Designing a minibinder against conjugal transfer protein TraD

The starting design was a helical minibinder of 93 residues that rested mainly on its first two helices against conjugal transfer protein TraD. All structures and binding effects described here were computed, not measured.

Target sequence: MTEDRKKDAREKITLGGLVVKAGLRQADRAFLLGVLLEAATIRVGSAEHHRLKAKGGMAFQRERMKSAELTEAGSPVSAGSEKSNGE

Starting design: SEEEFWELLFDILEKAIESFKKIGLSPEKAENEAYFFLNGYIELLNNGISKKNVPKAYLKKYPEYAKGREEEFTSEEIEKIKEASIKVLEAAA

Predicted starting complex, target first:
Amino acid sequence: MTEDRKKDAREKITLGGLVVKAGLRQADRAFLLGVLLEAATIRVGSAEHHRLKAKGGMAFQRERMKSAELTEAGSPVSAGSEKSNGE
Amino acid sequence: SEEEFWELLFDILEKAIESFKKIGLSPEKAENEAYFFLNGYIELLNNGISKKNVPKAYLKKYPEYAKGREEEFTSEEIEKIKEASIKVLEAAA
Repeated sequence: MTEDRKKDAREKITLGGLVVKAGLRQADRAFLLGVLLEAATIRVGSAEHHRLKAKGGMAFQRERMKSAELTEAGSPVSAGSEKSNGE
Repeated sequence: SEEEFWELLFDILEKAIESFKKIGLSPEKAENEAYFFLNGYIELLNNGISKKNVPKAYLKKYPEYAKGREEEFTSEEIEKIKEASIKVLEAAA
């Protein structure tokens, strides 16, 4: 696999992890795409965008605390990215 | 290390794509299915399943992972995808 393909794959795996974190792994794919299309209409800097970003940030924080507990127990991985923390 | 884990994921992804092509999936379908497969692998590891036990755990979860796929794949294809997935995981274990 080329370095460009690895970068693309890592981005796709990371974004897919967000879907799983949201509990939408088994959602109908047309529904999931519809949700993402609607989200794409929300202007960055709007109150709604800020609200959703804060909601996601809280979810990342909760996962970090749980992961820290499991790391002491030899827990495996956090491939579901924290890159878009709500900061 | 994190980078060693990413290299493992890339290796598994590439092997899954090739295995799915070999059972007759188009290149696009094989790649999409390989990402879906890899997300299942990551989920099991994040739930505390050791790499050694992942193949059996994936097999148990496969009916759940295959749910809703009947609109895209025939029953025969779903079974072949299951078998190919398990072989890739066993080779990685």

The binder's Trp6, Phe10, Tyr35 and Leu38 covered a helical patch of the target around Ala9, Arg10 and Ile13, while Glu2, Glu3 and Glu7 paired with the target's Arg10 and Lys6. Further along, the binder met the target's loop residues Arg25 and Gln26 and the nearby Arg29. Edits always refer to binder positions.

The first mutant, Y35F in helix 2 with Y65K in helix 3, ranked worse than the start. Phe35 kept the tyrosine's contacts with the target's Ala9, Lys12 and Ile13, but Lys65 left Arg25 and only grazed Gln26, and the binder shifted. Replacing a ring beside arginine with a positive charge may have been the larger cost.

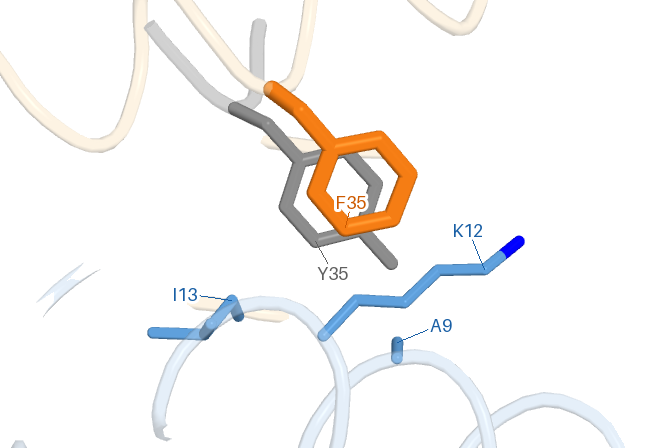
Y35F beside the target's Ala9, Lys12 and Ile13, with the old side chain gray, the new one orange and target residues blue. In every panel, a dashed line is a polar contact in that particular model; only those that persist from model to model count as bonds in the text.

With E64N in helix 3 and R69Q in a loop, the modelled interaction became far weaker. Glu64 had made a backbone hydrogen bond with the target's Gln26, and Arg69 had sat near the like-charged Arg29. The mutant could not be placed reliably, so the cause stayed unclear.

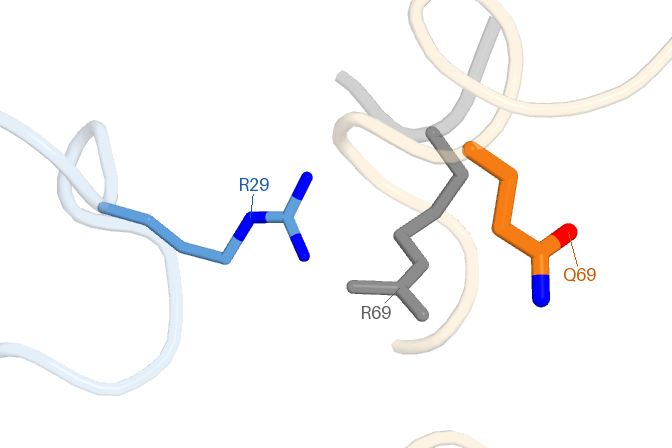
R69Q near the target's Arg29, overlaid on the earlier pose.

E7W in helix 1 and F36Y in helix 2 ranked far worse. Tryptophan could not replace Glu7's salt bridge to the target's Lys6, and tyrosine added a hydroxyl to a residue that had made a backbone hydrogen bond with Arg25. No dependable pose emerged.

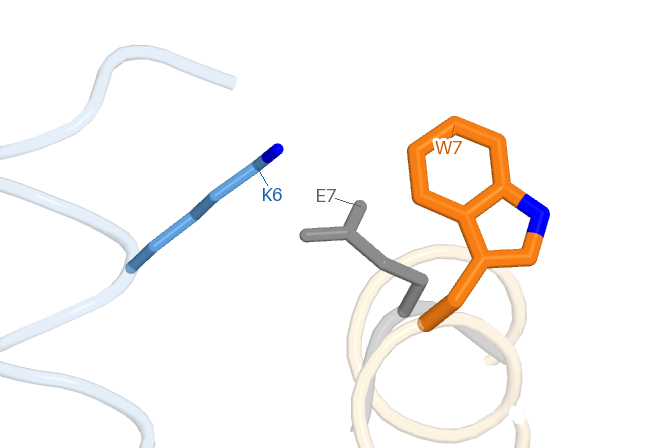
E7W near the target's Lys6, overlaid on the earlier pose.

N39Q in helix 2 and K67E in a loop strengthened the modelled interaction. Asn39 had only brushed the target, whereas the longer Gln39 hydrogen-bonded to the backbone of the target's Ile13 and lay against Gly16 and Val20. Glycine leaves a helix backbone exposed, which probably suited an amide able to reach it. Glu67 gained a backbone hydrogen bond with the target's Gln26, where lysine had made no lasting contact. Either edit could have helped, and both were carried forward in the best design so far.

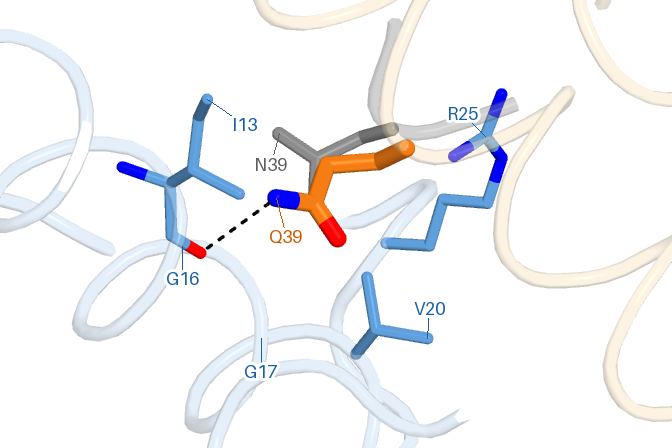
N39Q among the target's Ile13, Gly16, Gly17, Val20 and Arg25.

E14L in helix 1 with Y35D ranked far below that design, and had no trustworthy pose. Leucine's side chain could not supply Glu14's hydrogen bond to the backbone of the target's Met1. Aspartate put a small, charged group where a ring had covered Ala9 and Ile13, probably a poor match.

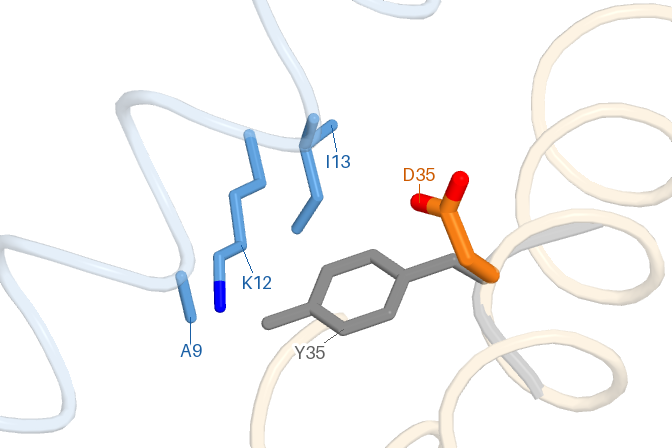
Y35D by the target's Ala9, Lys12 and Ile13, overlaid on the earlier pose.

E7D with the loop edit E72L left the ranking about the same, and neither was kept. The shorter Asp7 hardly reached the target's Lys6, and Leu72 rested against Arg29 in place of a salt bridge. Both ion pairs seemed dispensable, although the binder's Arg69 also moved away from Arg29, which may have offset a loss.

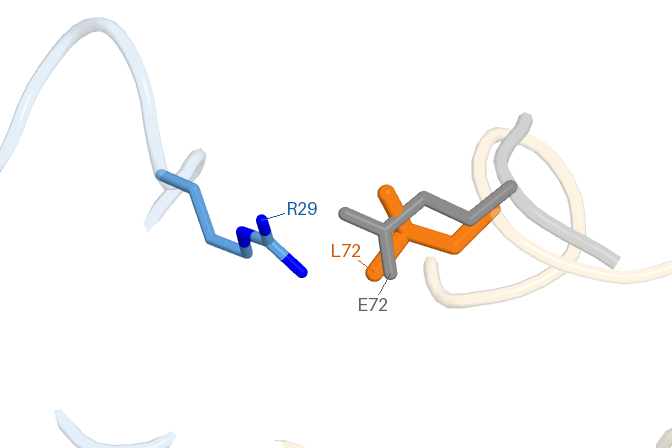
E72L beside the target's Arg29.

The modelled interaction weakened greatly with Q39N and R69K. Asn39 still touched the target's Gly16 and Val20, but its hydrogen bond went to the backbone of Gly17 instead of Ile13, and the binder's Glu67 lost Gln26. Lys69 stayed near Arg29 much as arginine had, so the shortened amide was the likelier cause.

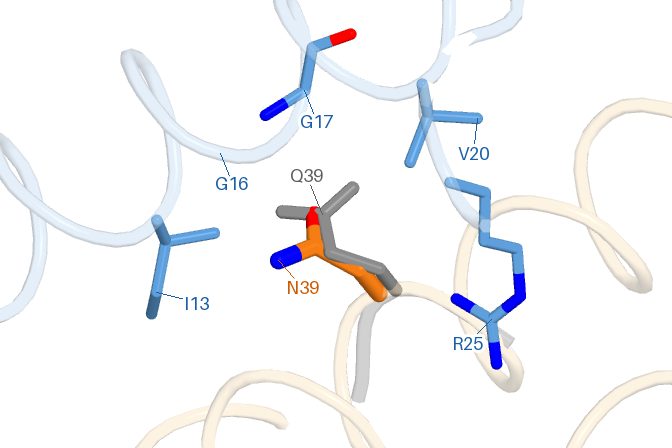
Q39N among the target's Ile13, Gly16, Gly17, Val20 and Arg25.

E3K and F10E, both in helix 1, ranked worse. Lys3 gave up the salt bridge to the target's Arg10. Glu10 formed one instead, but lost the ring's contacts with Met1 and Ala9, and the binder's Glu2 and Glu7 lost their ion pairs. One new charge pair apparently could not repay all that.

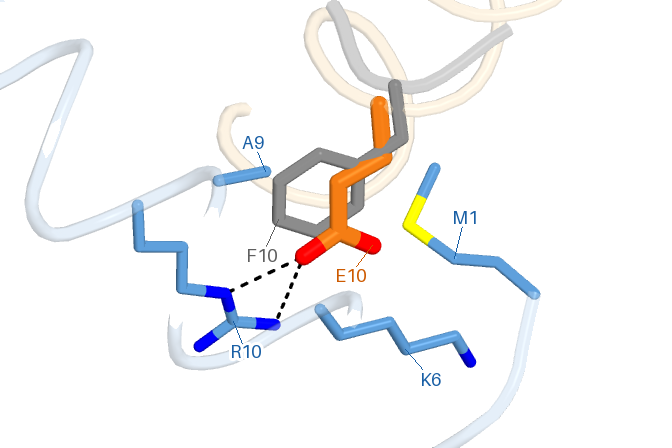
F10E with the target's Met1, Lys6, Ala9 and Arg10.

Combining E7S and Y35I made the modelled interaction much weaker. Ser7 no longer held the target's Lys6, and Ile35 touched only Lys12, leaving Ala9 and Ile13. The binder's Phe10, Gln39 and Glu67 also lost contacts. Since position 7 had tolerated losing its salt bridge, the missing ring was the stronger suspect.

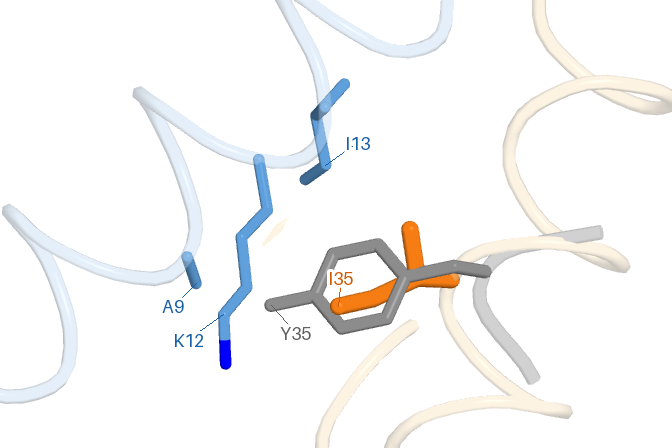
Y35I by the target's Ala9, Lys12 and Ile13.

Y35V with R69Q ranked far worse. Val35 likewise reached only the target's Lys12, and Gln69 just skimmed Arg29. The binder shifted, gaining salt bridges to the target's Arg5 and Arg29 but losing Glu67's bond with Gln26. A short, branched side chain seemed unable to span the patch that tyrosine had covered.

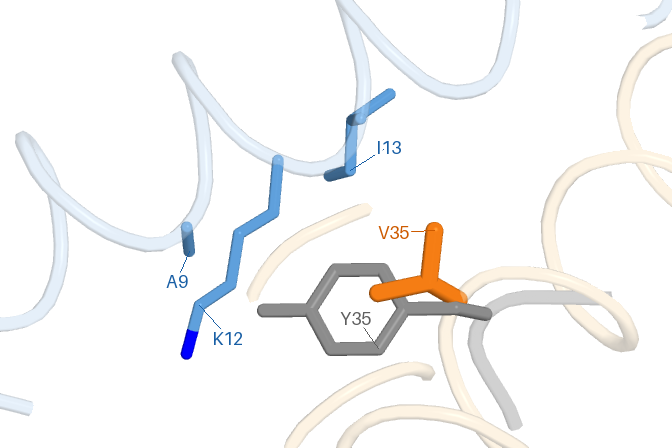
Y35V by the target's Ala9, Lys12 and Ile13.

G40D in helix 2 and E72R gave a weaker modelled interaction. Asp40 made a salt bridge with the target's Arg25, which glycine had scarcely touched, but the binder's Phe36 and Tyr65 lost contacts with that arginine. Arg72 turned an attraction to the target's Arg29 into a meeting of like charges. Either change could have accounted for the decline.

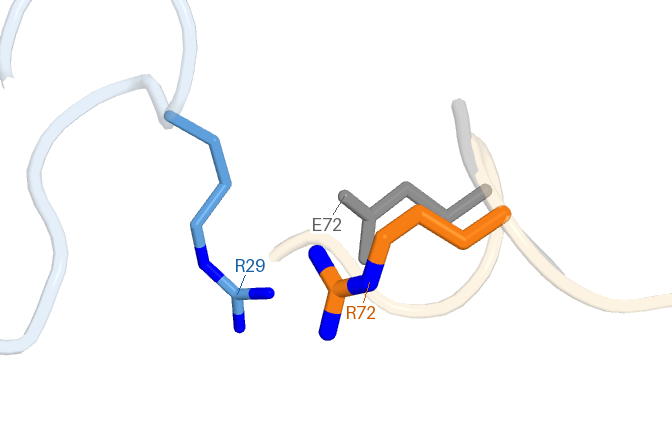
E72R beside the target's Arg29.

The helix 2 mutant F36Q with Q39T ranked worse. Gln36 lost phenylalanine's packing and backbone hydrogen bond with the target's Arg25. Thr39 hydrogen-bonded to Arg25 and still touched Val20, but gave up Ile13 and Gly16, while the binder's Glu67 lost Gln26. The new polar contacts appeared to be worth less than those they replaced.

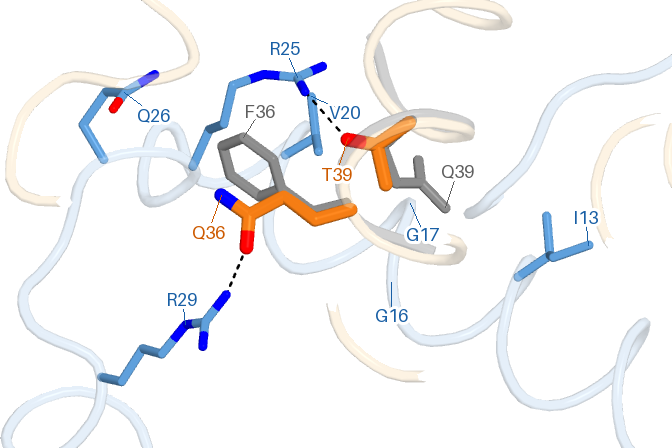
Q39T and F36Q with the target's Ile13, Gly16, Val20, Arg25 and Arg29.

For Y35M with R69A, the modelled interaction was far weaker and the placement uncertain. Flexible methionine may have been a poor substitute for a flat ring over the target's Ala9, Lys12 and Ile13. Alanine removed a like charge near Arg29, and its share in the result could not be separated.

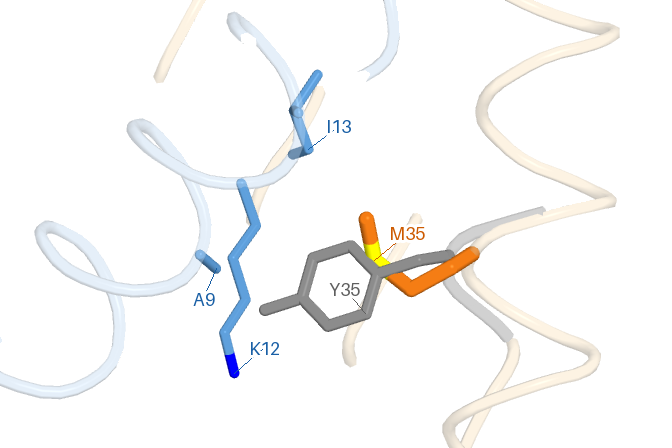
Y35M by the target's Ala9, Lys12 and Ile13.

W6Y in helix 1 with F36E ranked far worse, without a reliable pose. Trp6 had lain against the target's Arg10 and Ile13, and Phe36 against Arg25. Broad rings can cover an arginine's flat end and its carbon chain, so shrinking one and removing the other plausibly cost useful packing.

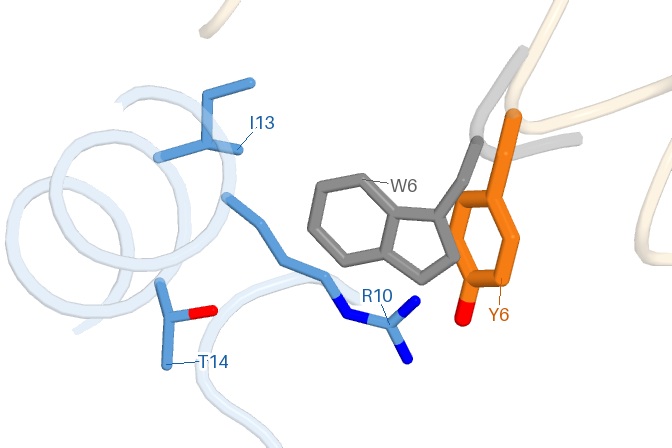
W6Y near the target's Arg10, Ile13 and Thr14, overlaid on the earlier pose.

R69K with E77Q in helix 4 left the modelled interaction essentially unchanged, and was not kept. Lys69 moved out of steady contact with the target's Arg29, and binder position 77 had no lasting contact in either form. This suggested that Q39N had been the costly partner of R69K earlier.

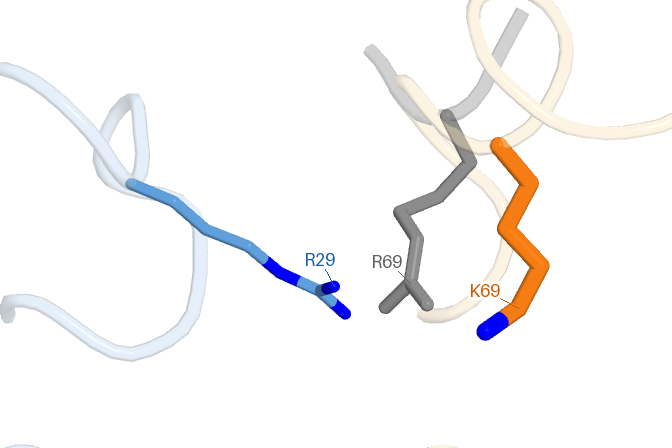
R69K near the target's Arg29.

E7D paired with Q39N ranked far worse. Asp7 again only grazed the target's Lys6. Asn39 kept Gly16 but lost Val20 and the bond to Ile13's backbone, and the binder's Glu67 lost Gln26. Because E7D had been tolerated before, glutamine's extra length again appeared important.

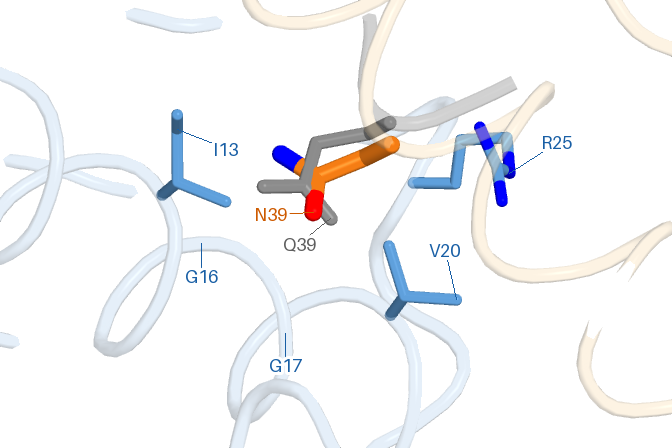
Q39N among the target's Ile13, Gly16, Gly17, Val20 and Arg25.

E7Q and the helix 2 edit L38G weakened the modelled interaction sharply, leaving no credible pose. Gln7 lacked the charge that had paired with the target's Lys6. Glycine removed the side chain resting on the target's Ile13 and tends to loosen helices, making it the more probable cause.

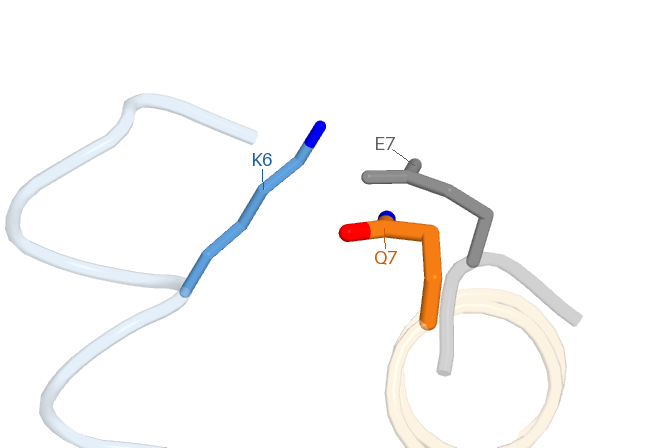
E7Q near the target's Lys6, overlaid on the earlier pose.

E3D with R69I ranked far worse and could not be placed with confidence. Aspartate shortened an acid that had reached the target's Arg10, and isoleucine put a nonpolar group in the loop near Arg29. The earlier contacts did not explain so large a drop.

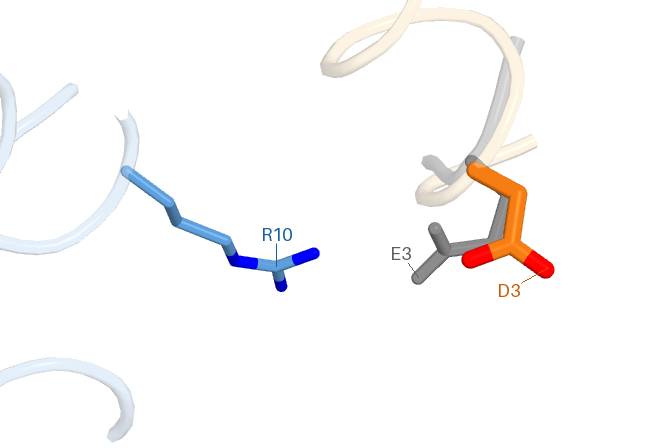
E3D near the target's Arg10, overlaid on the earlier pose.

F10Y with E43S in helix 2 ranked better, and both edits were kept. Tyr10 retained the ring's contacts with the target's Met1, Lys6, Ala9 and Arg10. Glu43, salt-bridged to Arg25 at the start, had only brushed it in the best design so far, and Ser43 made slight contact with Val20. These small differences did not account for the gain or show which edit produced it.

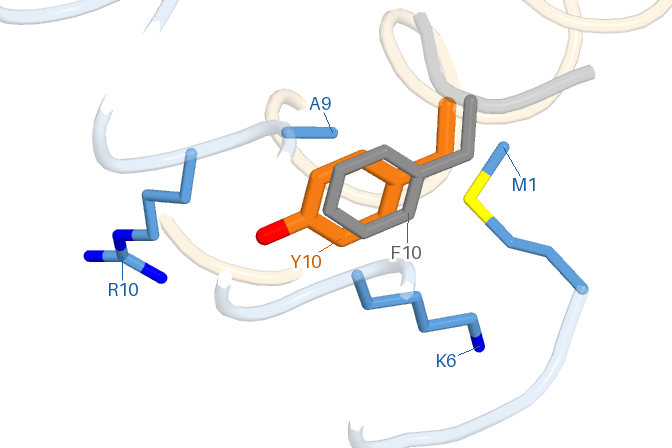
F10Y with the target's Met1, Lys6, Ala9 and Arg10.

That mutant was the best overall. Carrying F10Y, N39Q, E43S and K67E, it ranked far better than the start and had a confidently predicted interface.

Final design: SEEEFWELLYDILEKAIESFKKIGLSPEKAENEAYFFLQGYISLLNNGISKKNVPKAYLKKYPEYAEGREEEFTSEEIEKIKEASIKVLEAAA

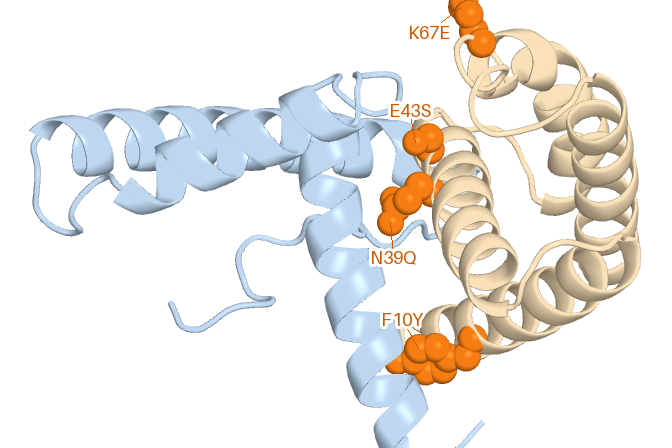
The final complex, with the target pale blue, the binder pale orange and the side chains changed from the start as orange spheres.

The predictions favored broad nonpolar coverage of the target's Ala9, Arg10 and Ile13, supplied by the binder's Trp6, Tyr10, Tyr35 and Leu38. They also favored a glutamine at binder position 39, long enough to reach the backbone of the target's Ile13. Around the target's Arg25 and Gln26, the preferred design used rings at 36 and 65 and backbone hydrogen bonds involving Glu64 and Glu67. Its acids at 2 and 3 faced the target's Arg10, while the salt bridges from 7 and 72 seemed optional.

Since edits came in pairs, these preferences remained inferences. The predictions argued against replacing Tyr35, shortening Gln39, stripping Leu38 or trading interface rings for charges, even to gain a salt bridge. They gave no support to removing the positive charge at binder position 69, despite its closeness to the target's Arg29.